# Side-chain changes in a minibinder against a DUF695 domain-containing protein

The starting design was a 65-residue minibinder that lay against a DUF695 domain-containing protein from Alphaproteobacteria, touching it with three helices and a short loop. All structures and outcomes described here were predicted, and none rests on a binding measurement.

Target sequence: MFIRFVCDRPVDGLDARAGFFVAAYELRDDPELDQYSAQYLEDLLAWFRENLQLPDRFSGSKHDREKEFTRGLSWFRPEADEAIDKAWELAAFLEMHGYQIELLKTDRPGNILYADDDQLVADPYAETPR

Starting binder sequence: MLISEEAIEKELKEAVELYRDYANLGLAYMAIDQFVEEELGDKASAEEKREAKKYIKKRFDELIQ

In silico complex, binder last:
């Protein structure tokens, strides 16, 4: 089953919760975050930056006429053991700082927009958890 | 001084286009952080890099409102 961590932030105009990286970047920018916690969070985010690929841009994107709300939800592949372990560590850290993080699991993430060995980005089906 | 405004504007354009392709804020934010690390490397302290990341993310958030 594919895995997604979500936080209690809506995605504008879409019946979906934001992925936990949105909470992580919100917390990183919090001026009240103590220096030890800020460094710990930076190290966690650095791991993802160094170990997850960014999806390439769509060749000749056809959606420039008007913005769509979230069209691609990010999911970890079940075989991505290191990424999943790091994701649990980040989720626990976010919960320690007051964020509510929920784990979603599915075999049906949606129409695949991008895939690599560790992750998918998918346009969700109606039944996909959000 | 740390990163030129021209380089920042170029990165903001790239981050907005990535956001349009996937409509995924987390991916765009990670791209901004990657850009800052590539531009500054060892030339800047962790604190200086954090401030650059925060500034560029704020600029990005304003563009996509």

The binder's first helix ran alongside target Arg57 and ended at Tyr22, which sat among target Pro55, Phe58, Leu113, Tyr114 and Val121. The following loop reached target Gly72 and Ser74. The second helix lay against target Phe21, Tyr25, Arg49 and Leu54, while the third offered lysines to target Asp29 and Glu42.

Every change was made in the binder. Each variant was compared with the parent sequence, meaning the best design up to that point.

## Tyr29→Phe

Changing Tyr29 to Phe in the second helix made the design rank far worse. Both rings packed against target Tyr25, although binder Lys57 lost its contact with that residue and binder Ala23 left target Arg71. The missing hydroxyl had made no identified hydrogen bond to the target, so the size of the penalty was not readily explained.

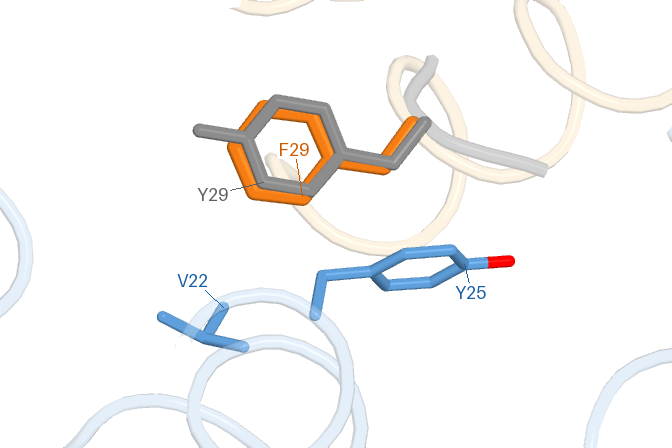
Tyr29→Phe near target Val22 and Tyr25, with the old side chain in gray, the new one in orange and target residues in blue. Each close-up shows one of several predicted models, with close polar atoms joined by dashes; some don't hold up in repeat predictions, and the text doesn't count them.

## Asp21→Leu

The Asp21→Leu variant, altered in the first helix, ranked far worse. The aspartate had packed against target Arg57 and Phe58, forming a salt bridge with the former and a hydrogen bond to the backbone of the latter. Leucine, which can form neither bond through its side chain, only grazed target His63 and Thr70. Neighboring binder Glu17 and Tyr22 also lost polar contacts, suggesting that the aspartate helped organize this region.

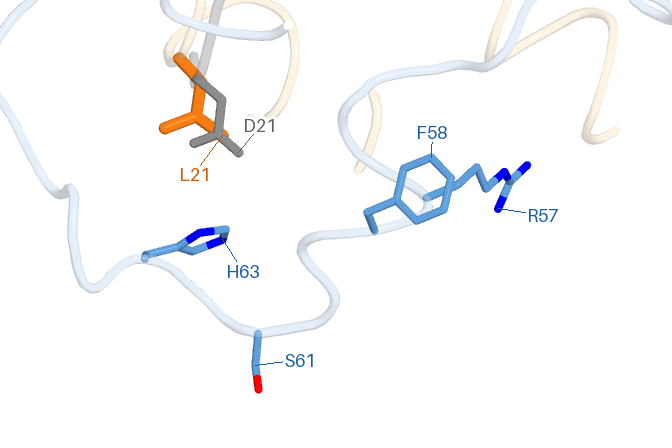
Asp21→Leu with target Arg57, Phe58, Ser61 and His63.

## Glu37→Arg

With Glu37→Arg in the second helix, the design ranked far worse. The glutamate had formed a salt bridge with target Arg49, despite lying near the like charge of target Glu42. The variant could not be placed reliably on the target, so repulsion between the arginines was a plausible but unconfirmed cause.

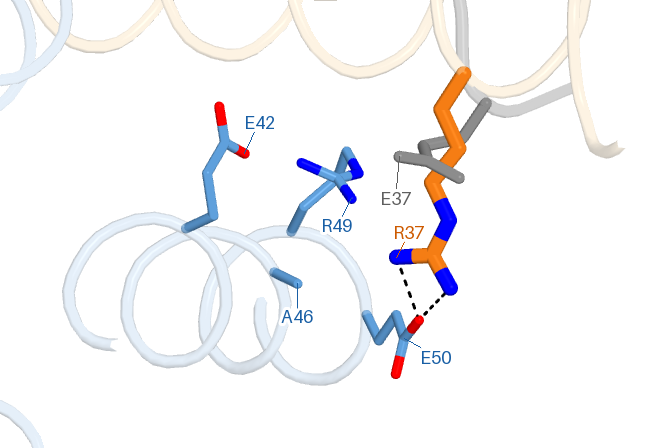
Glu37→Arg with target Glu42, Ala46, Arg49 and Glu50.

## Tyr29→Val

Tyr29→Val ranked far worse than the parent sequence. Tyrosine had rested on target Tyr25, whereas the valine variant had no dependable docking position. A short, branched side chain may cover that ring poorly, but the phenylalanine result showed that an aromatic ring alone was also insufficient.

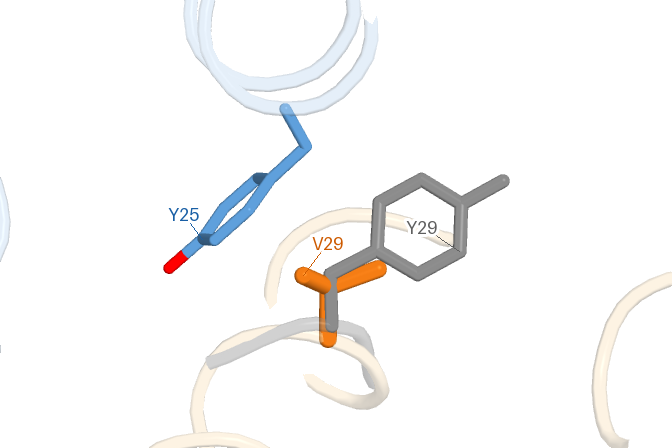
Tyr29→Val beside target Tyr25, with the variant laid onto the earlier design's pose.

## Asn24→Ser

In the loop after the first helix, Asn24→Ser gave a far worse ranking. Asparagine had hydrogen-bonded to target Ser74 and to the backbone of target Gly72. The shorter serine merely brushed Ser74, presumably lacking the reach and the paired donor and acceptor of an amide. A new contact between binder Leu25 and target Val22 did not compensate.

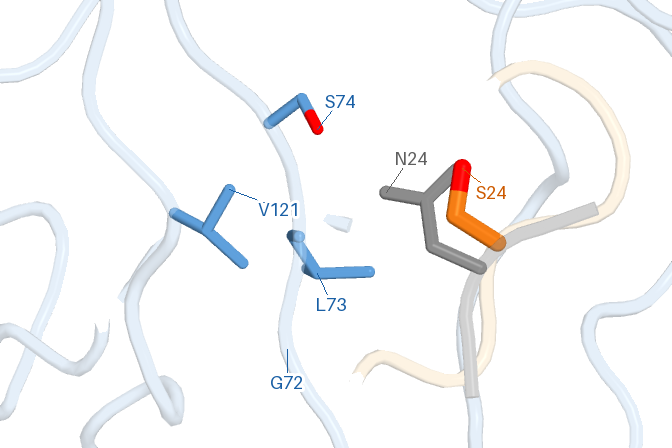
Asn24→Ser with target Gly72, Leu73, Ser74 and Val121.

## Glu37→Tyr and Lys54→Arg

Together, Glu37→Tyr and Lys54→Arg ranked worse. Tyr37 still leaned on target Arg49 but could not form the salt bridge, although binder Asp33 gained one there. In the third helix, Arg54 stayed against target Asp29 without the lysine's hydrogen bond to its backbone. Either loss could have contributed.

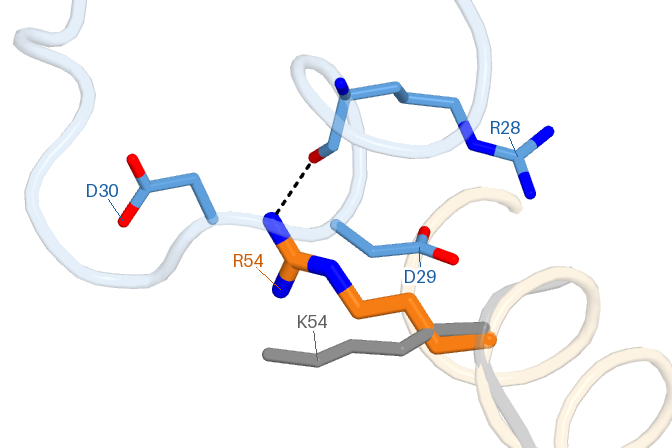
Lys54→Arg with target Arg28, Asp29 and Asp30.

## Lys54→Tyr

A variant carrying Lys54→Tyr alone ranked worse. Like arginine, tyrosine packed on target Asp29 without bonding to its backbone, hinting that lysine's slender, amine-tipped chain fitted better. Farther away, binder Tyr22 lost contact with target Phe58 and Tyr114, so the cause may not have been purely local.

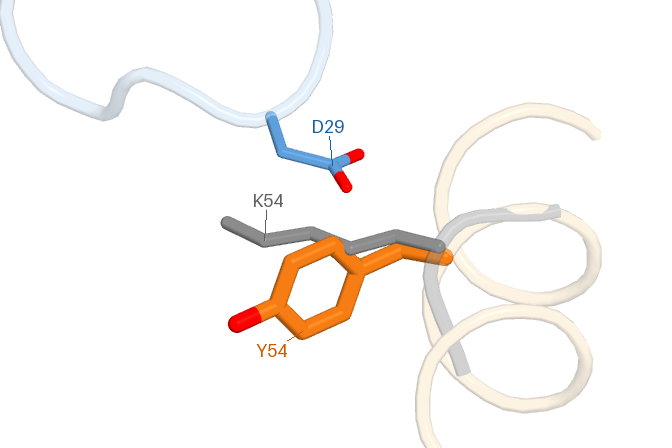
Lys54→Tyr beside target Asp29.

## Asn24→Ser and Gln34→Glu

Combining Asn24→Ser with Gln34→Glu produced a design that ranked far worse. Ser24 again lacked the loop's hydrogen bonds, while Glu34, in the second helix, packed on target Arg49 as glutamine had. Binder Glu17 and Asp21 also lost their salt bridges to target Arg57. Because the serine had been so costly alone, this pair said little about Glu34.

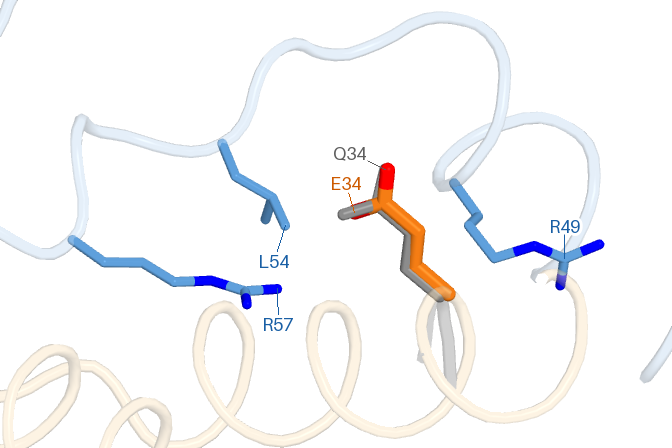
Gln34→Glu with target Arg49, Leu54 and Arg57.

## Ala28→Val

Ala28→Val, in the second helix, ranked better and became the new parent sequence. Neither residue made steady contact with the target, and the only interface difference was that binder Asp33 stopped packing on target Tyr25. The contacts did not explain the gain, although the larger side chain may have improved packing within the binder.

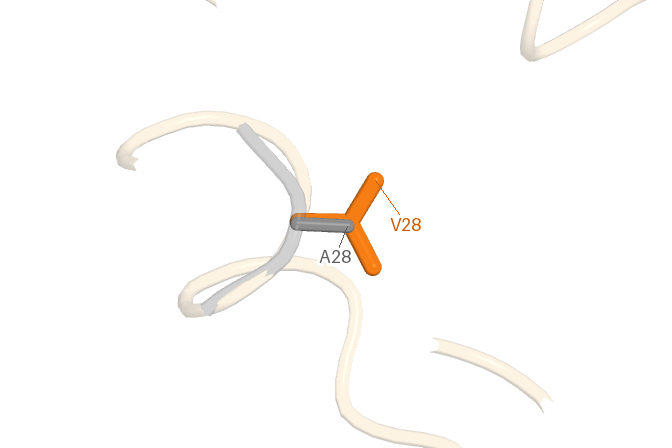
Ala28→Val, with no target residue close enough to be drawn.

## Asp21→Glu

On this new background, Asp21→Glu ranked worse. Glutamate kept the negative charge but paired with target Arg65, giving up the aspartate's contacts with target Arg57 and Phe58. Binder Tyr22 also lost its hydrogen bond to the backbone of target Asp56. The position therefore appeared sensitive to side-chain length as well as charge.

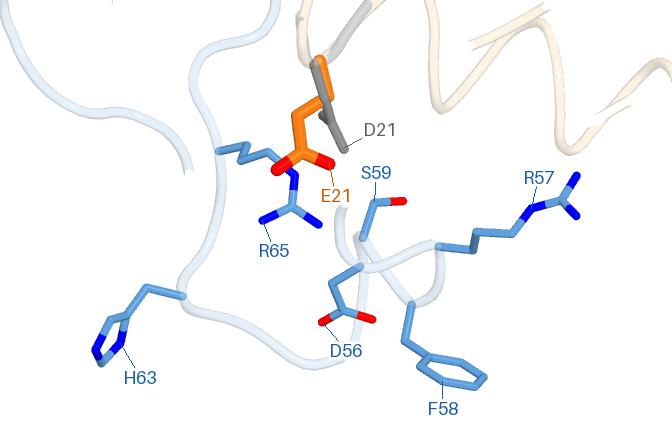
Asp21→Glu with target residues including Arg57, Phe58 and Arg65.

## Asp21→Gly

The design ranked worse with Asp21→Gly. Without a side chain, the position lost its hold on target Arg57 and Phe58 and only skimmed target Gly60, Phe69 and Thr70. Leucine, glutamate and glycine had all forfeited the hydrogen bond to the Phe58 backbone, which pointed to a specific need for aspartate's short carboxylate.

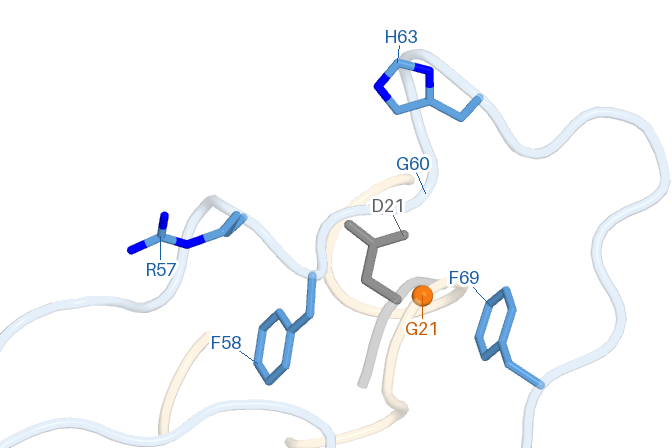
Asp21→Gly with target Arg57, Phe58, Gly60, His63 and Phe69.

## Tyr19→His

Tyr19→His, in the first helix, led to a worse ranking. Tyrosine had lightly touched target Phe69, and the smaller, more polar histidine made no lasting target contact. So marginal an interaction offered only a partial explanation.

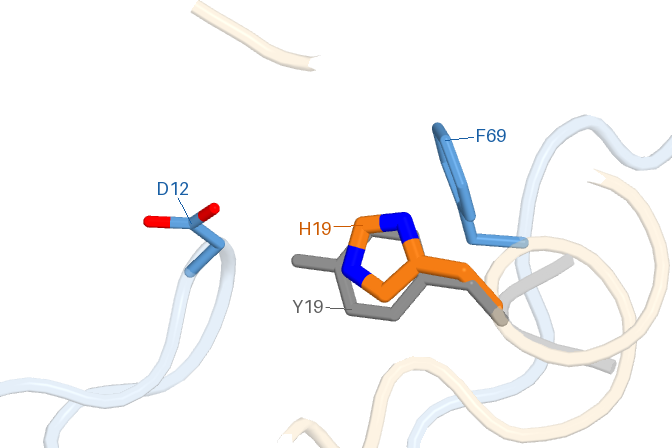
Tyr19→His with target Asp12 and Phe69.

## Gln34→Glu and Ile56→Val

The variant with Gln34→Glu and Ile56→Val ranked better, and both changes were carried forward. Glu34 kept the packing on target Arg49, where a negative charge might be welcome, although no salt bridge appeared. Position 56, in the third helix, had no steady target contact before or after. Binder Tyr19 now packed on target Phe69, and binder Arg50 hydrogen-bonded to target Gln39. Neither change was tested alone, so the gain belonged to the pair.

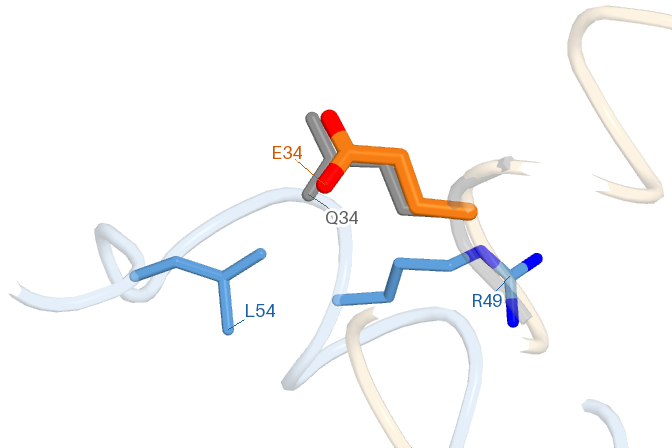
Gln34→Glu with target Arg49 and Leu54.

## Ala23→Gly

A better ranking followed Ala23→Gly, which joined the parent sequence. Both residues made the same backbone-to-backbone hydrogen bond with target Thr70, so no new contact accounted for the result. Glycine tolerates backbone angles that are awkward for alanine, and it may have eased the turn between binder Tyr22 and Asn24.

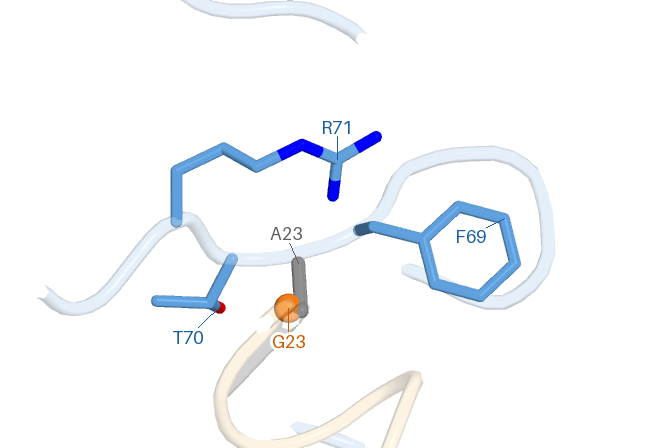
Ala23→Gly with target Phe69, Thr70 and Arg71.

## Tyr22→Lys

Replacing Tyr22 with Lys left the design ranking far worse. Tyrosine had nestled among target Pro55, Asp56, Phe58, Leu113, Tyr114 and Val121, with hydrogen bonds to the backbones of Asp56 and Gly72. Lysine instead formed a salt bridge with target Asp12, and binder Asn24 lost its hydrogen bonds too. A charged chain was probably a poor match for this largely hydrophobic pocket.

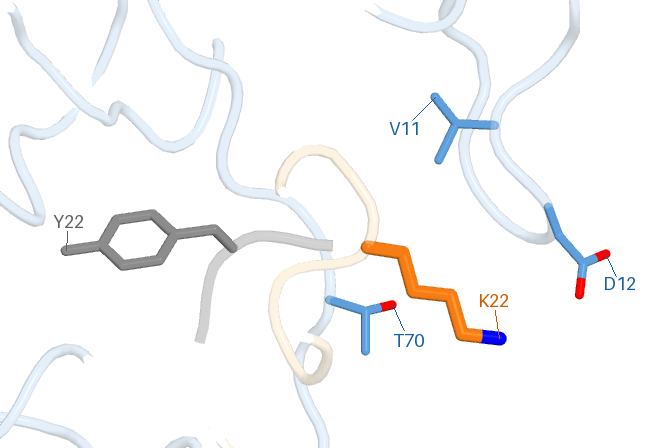
Tyr22→Lys with target Val11, Asp12 and Thr70, the old binder being laid onto the new pose.

## Arg20→Lys

Arg20→Lys, in the first helix, ranked about the same and was not retained. Both long, basic side chains packed on target Phe69. Lys20 added a backbone hydrogen bond with target Thr70 but lay near the like charge of target Arg65, and these effects may have offset each other.

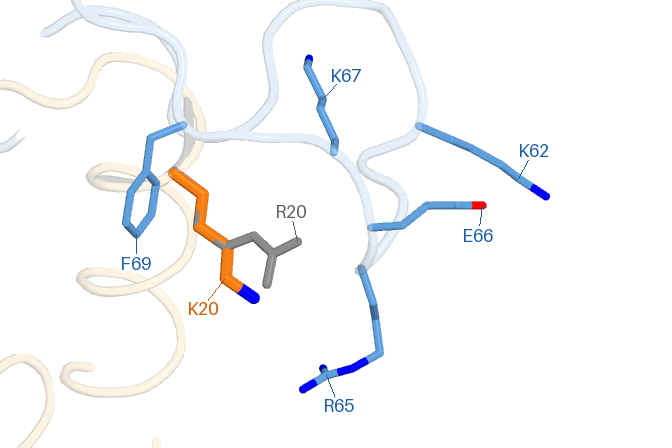
Arg20→Lys with target residues including Arg65, Lys67 and Phe69.

## Glu14→Lys

The ranking was essentially unchanged by Glu14→Lys, and the parent sequence was kept. The glutamate's salt bridge with target Arg57 gave way to a glancing contact. This pairing, earlier in the first helix, thus seemed to add little to predicted binding.

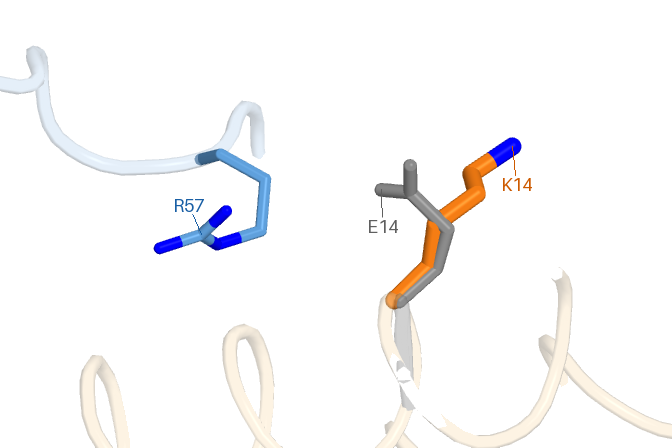
Glu14→Lys beside target Arg57.

## The final design and the target's preferences

The best design carried Ala23→Gly, Ala28→Val, Gln34→Glu and Ile56→Val. It ranked far better than the starting design, and its interface was predicted with confidence.

Final binder sequence: MLISEEAIEKELKEAVELYRDYGNLGLVYMAIDEFVEEELGDKASAEEKREAKKYVKKRFDELIQ

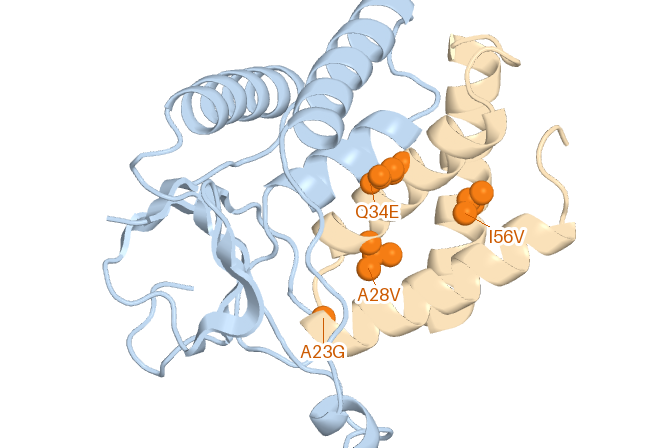
The final complex, with the target in pale blue, the binder in pale orange and side chains that differ from the start as orange spheres.

The predictions favored preserving the binder's contacts around the end of its first helix. These called for aspartate at position 21 to meet the backbone of target Phe58, tyrosine at 22 for the adjoining hydrophobic pocket, and asparagine at 24 to bridge target Gly72 and Ser74. Glycine was preferred to alanine at 23, and tyrosine to histidine at 19.

Farther along the binder, the predictions favored tyrosine at 29 against target Tyr25, glutamate at 37 facing target Arg49, and lysine at 54 beside target Asp29. Binder Leu27 and Met30 supplied hydrophobic packing, and Lys53 and Lys57 paired with target Glu42 and Asp29, but these were never varied. Val28 and the combination of Glu34 with Val56 helped for reasons that remained uncertain, while positions 14 and 20 tolerated lysine.

The predictions argued against a positive charge at binder position 22 or 37, a shorter side chain at 24, and even conservative replacements at 21 and 29. New salt bridges elsewhere did not make up for losing a closely fitted contact.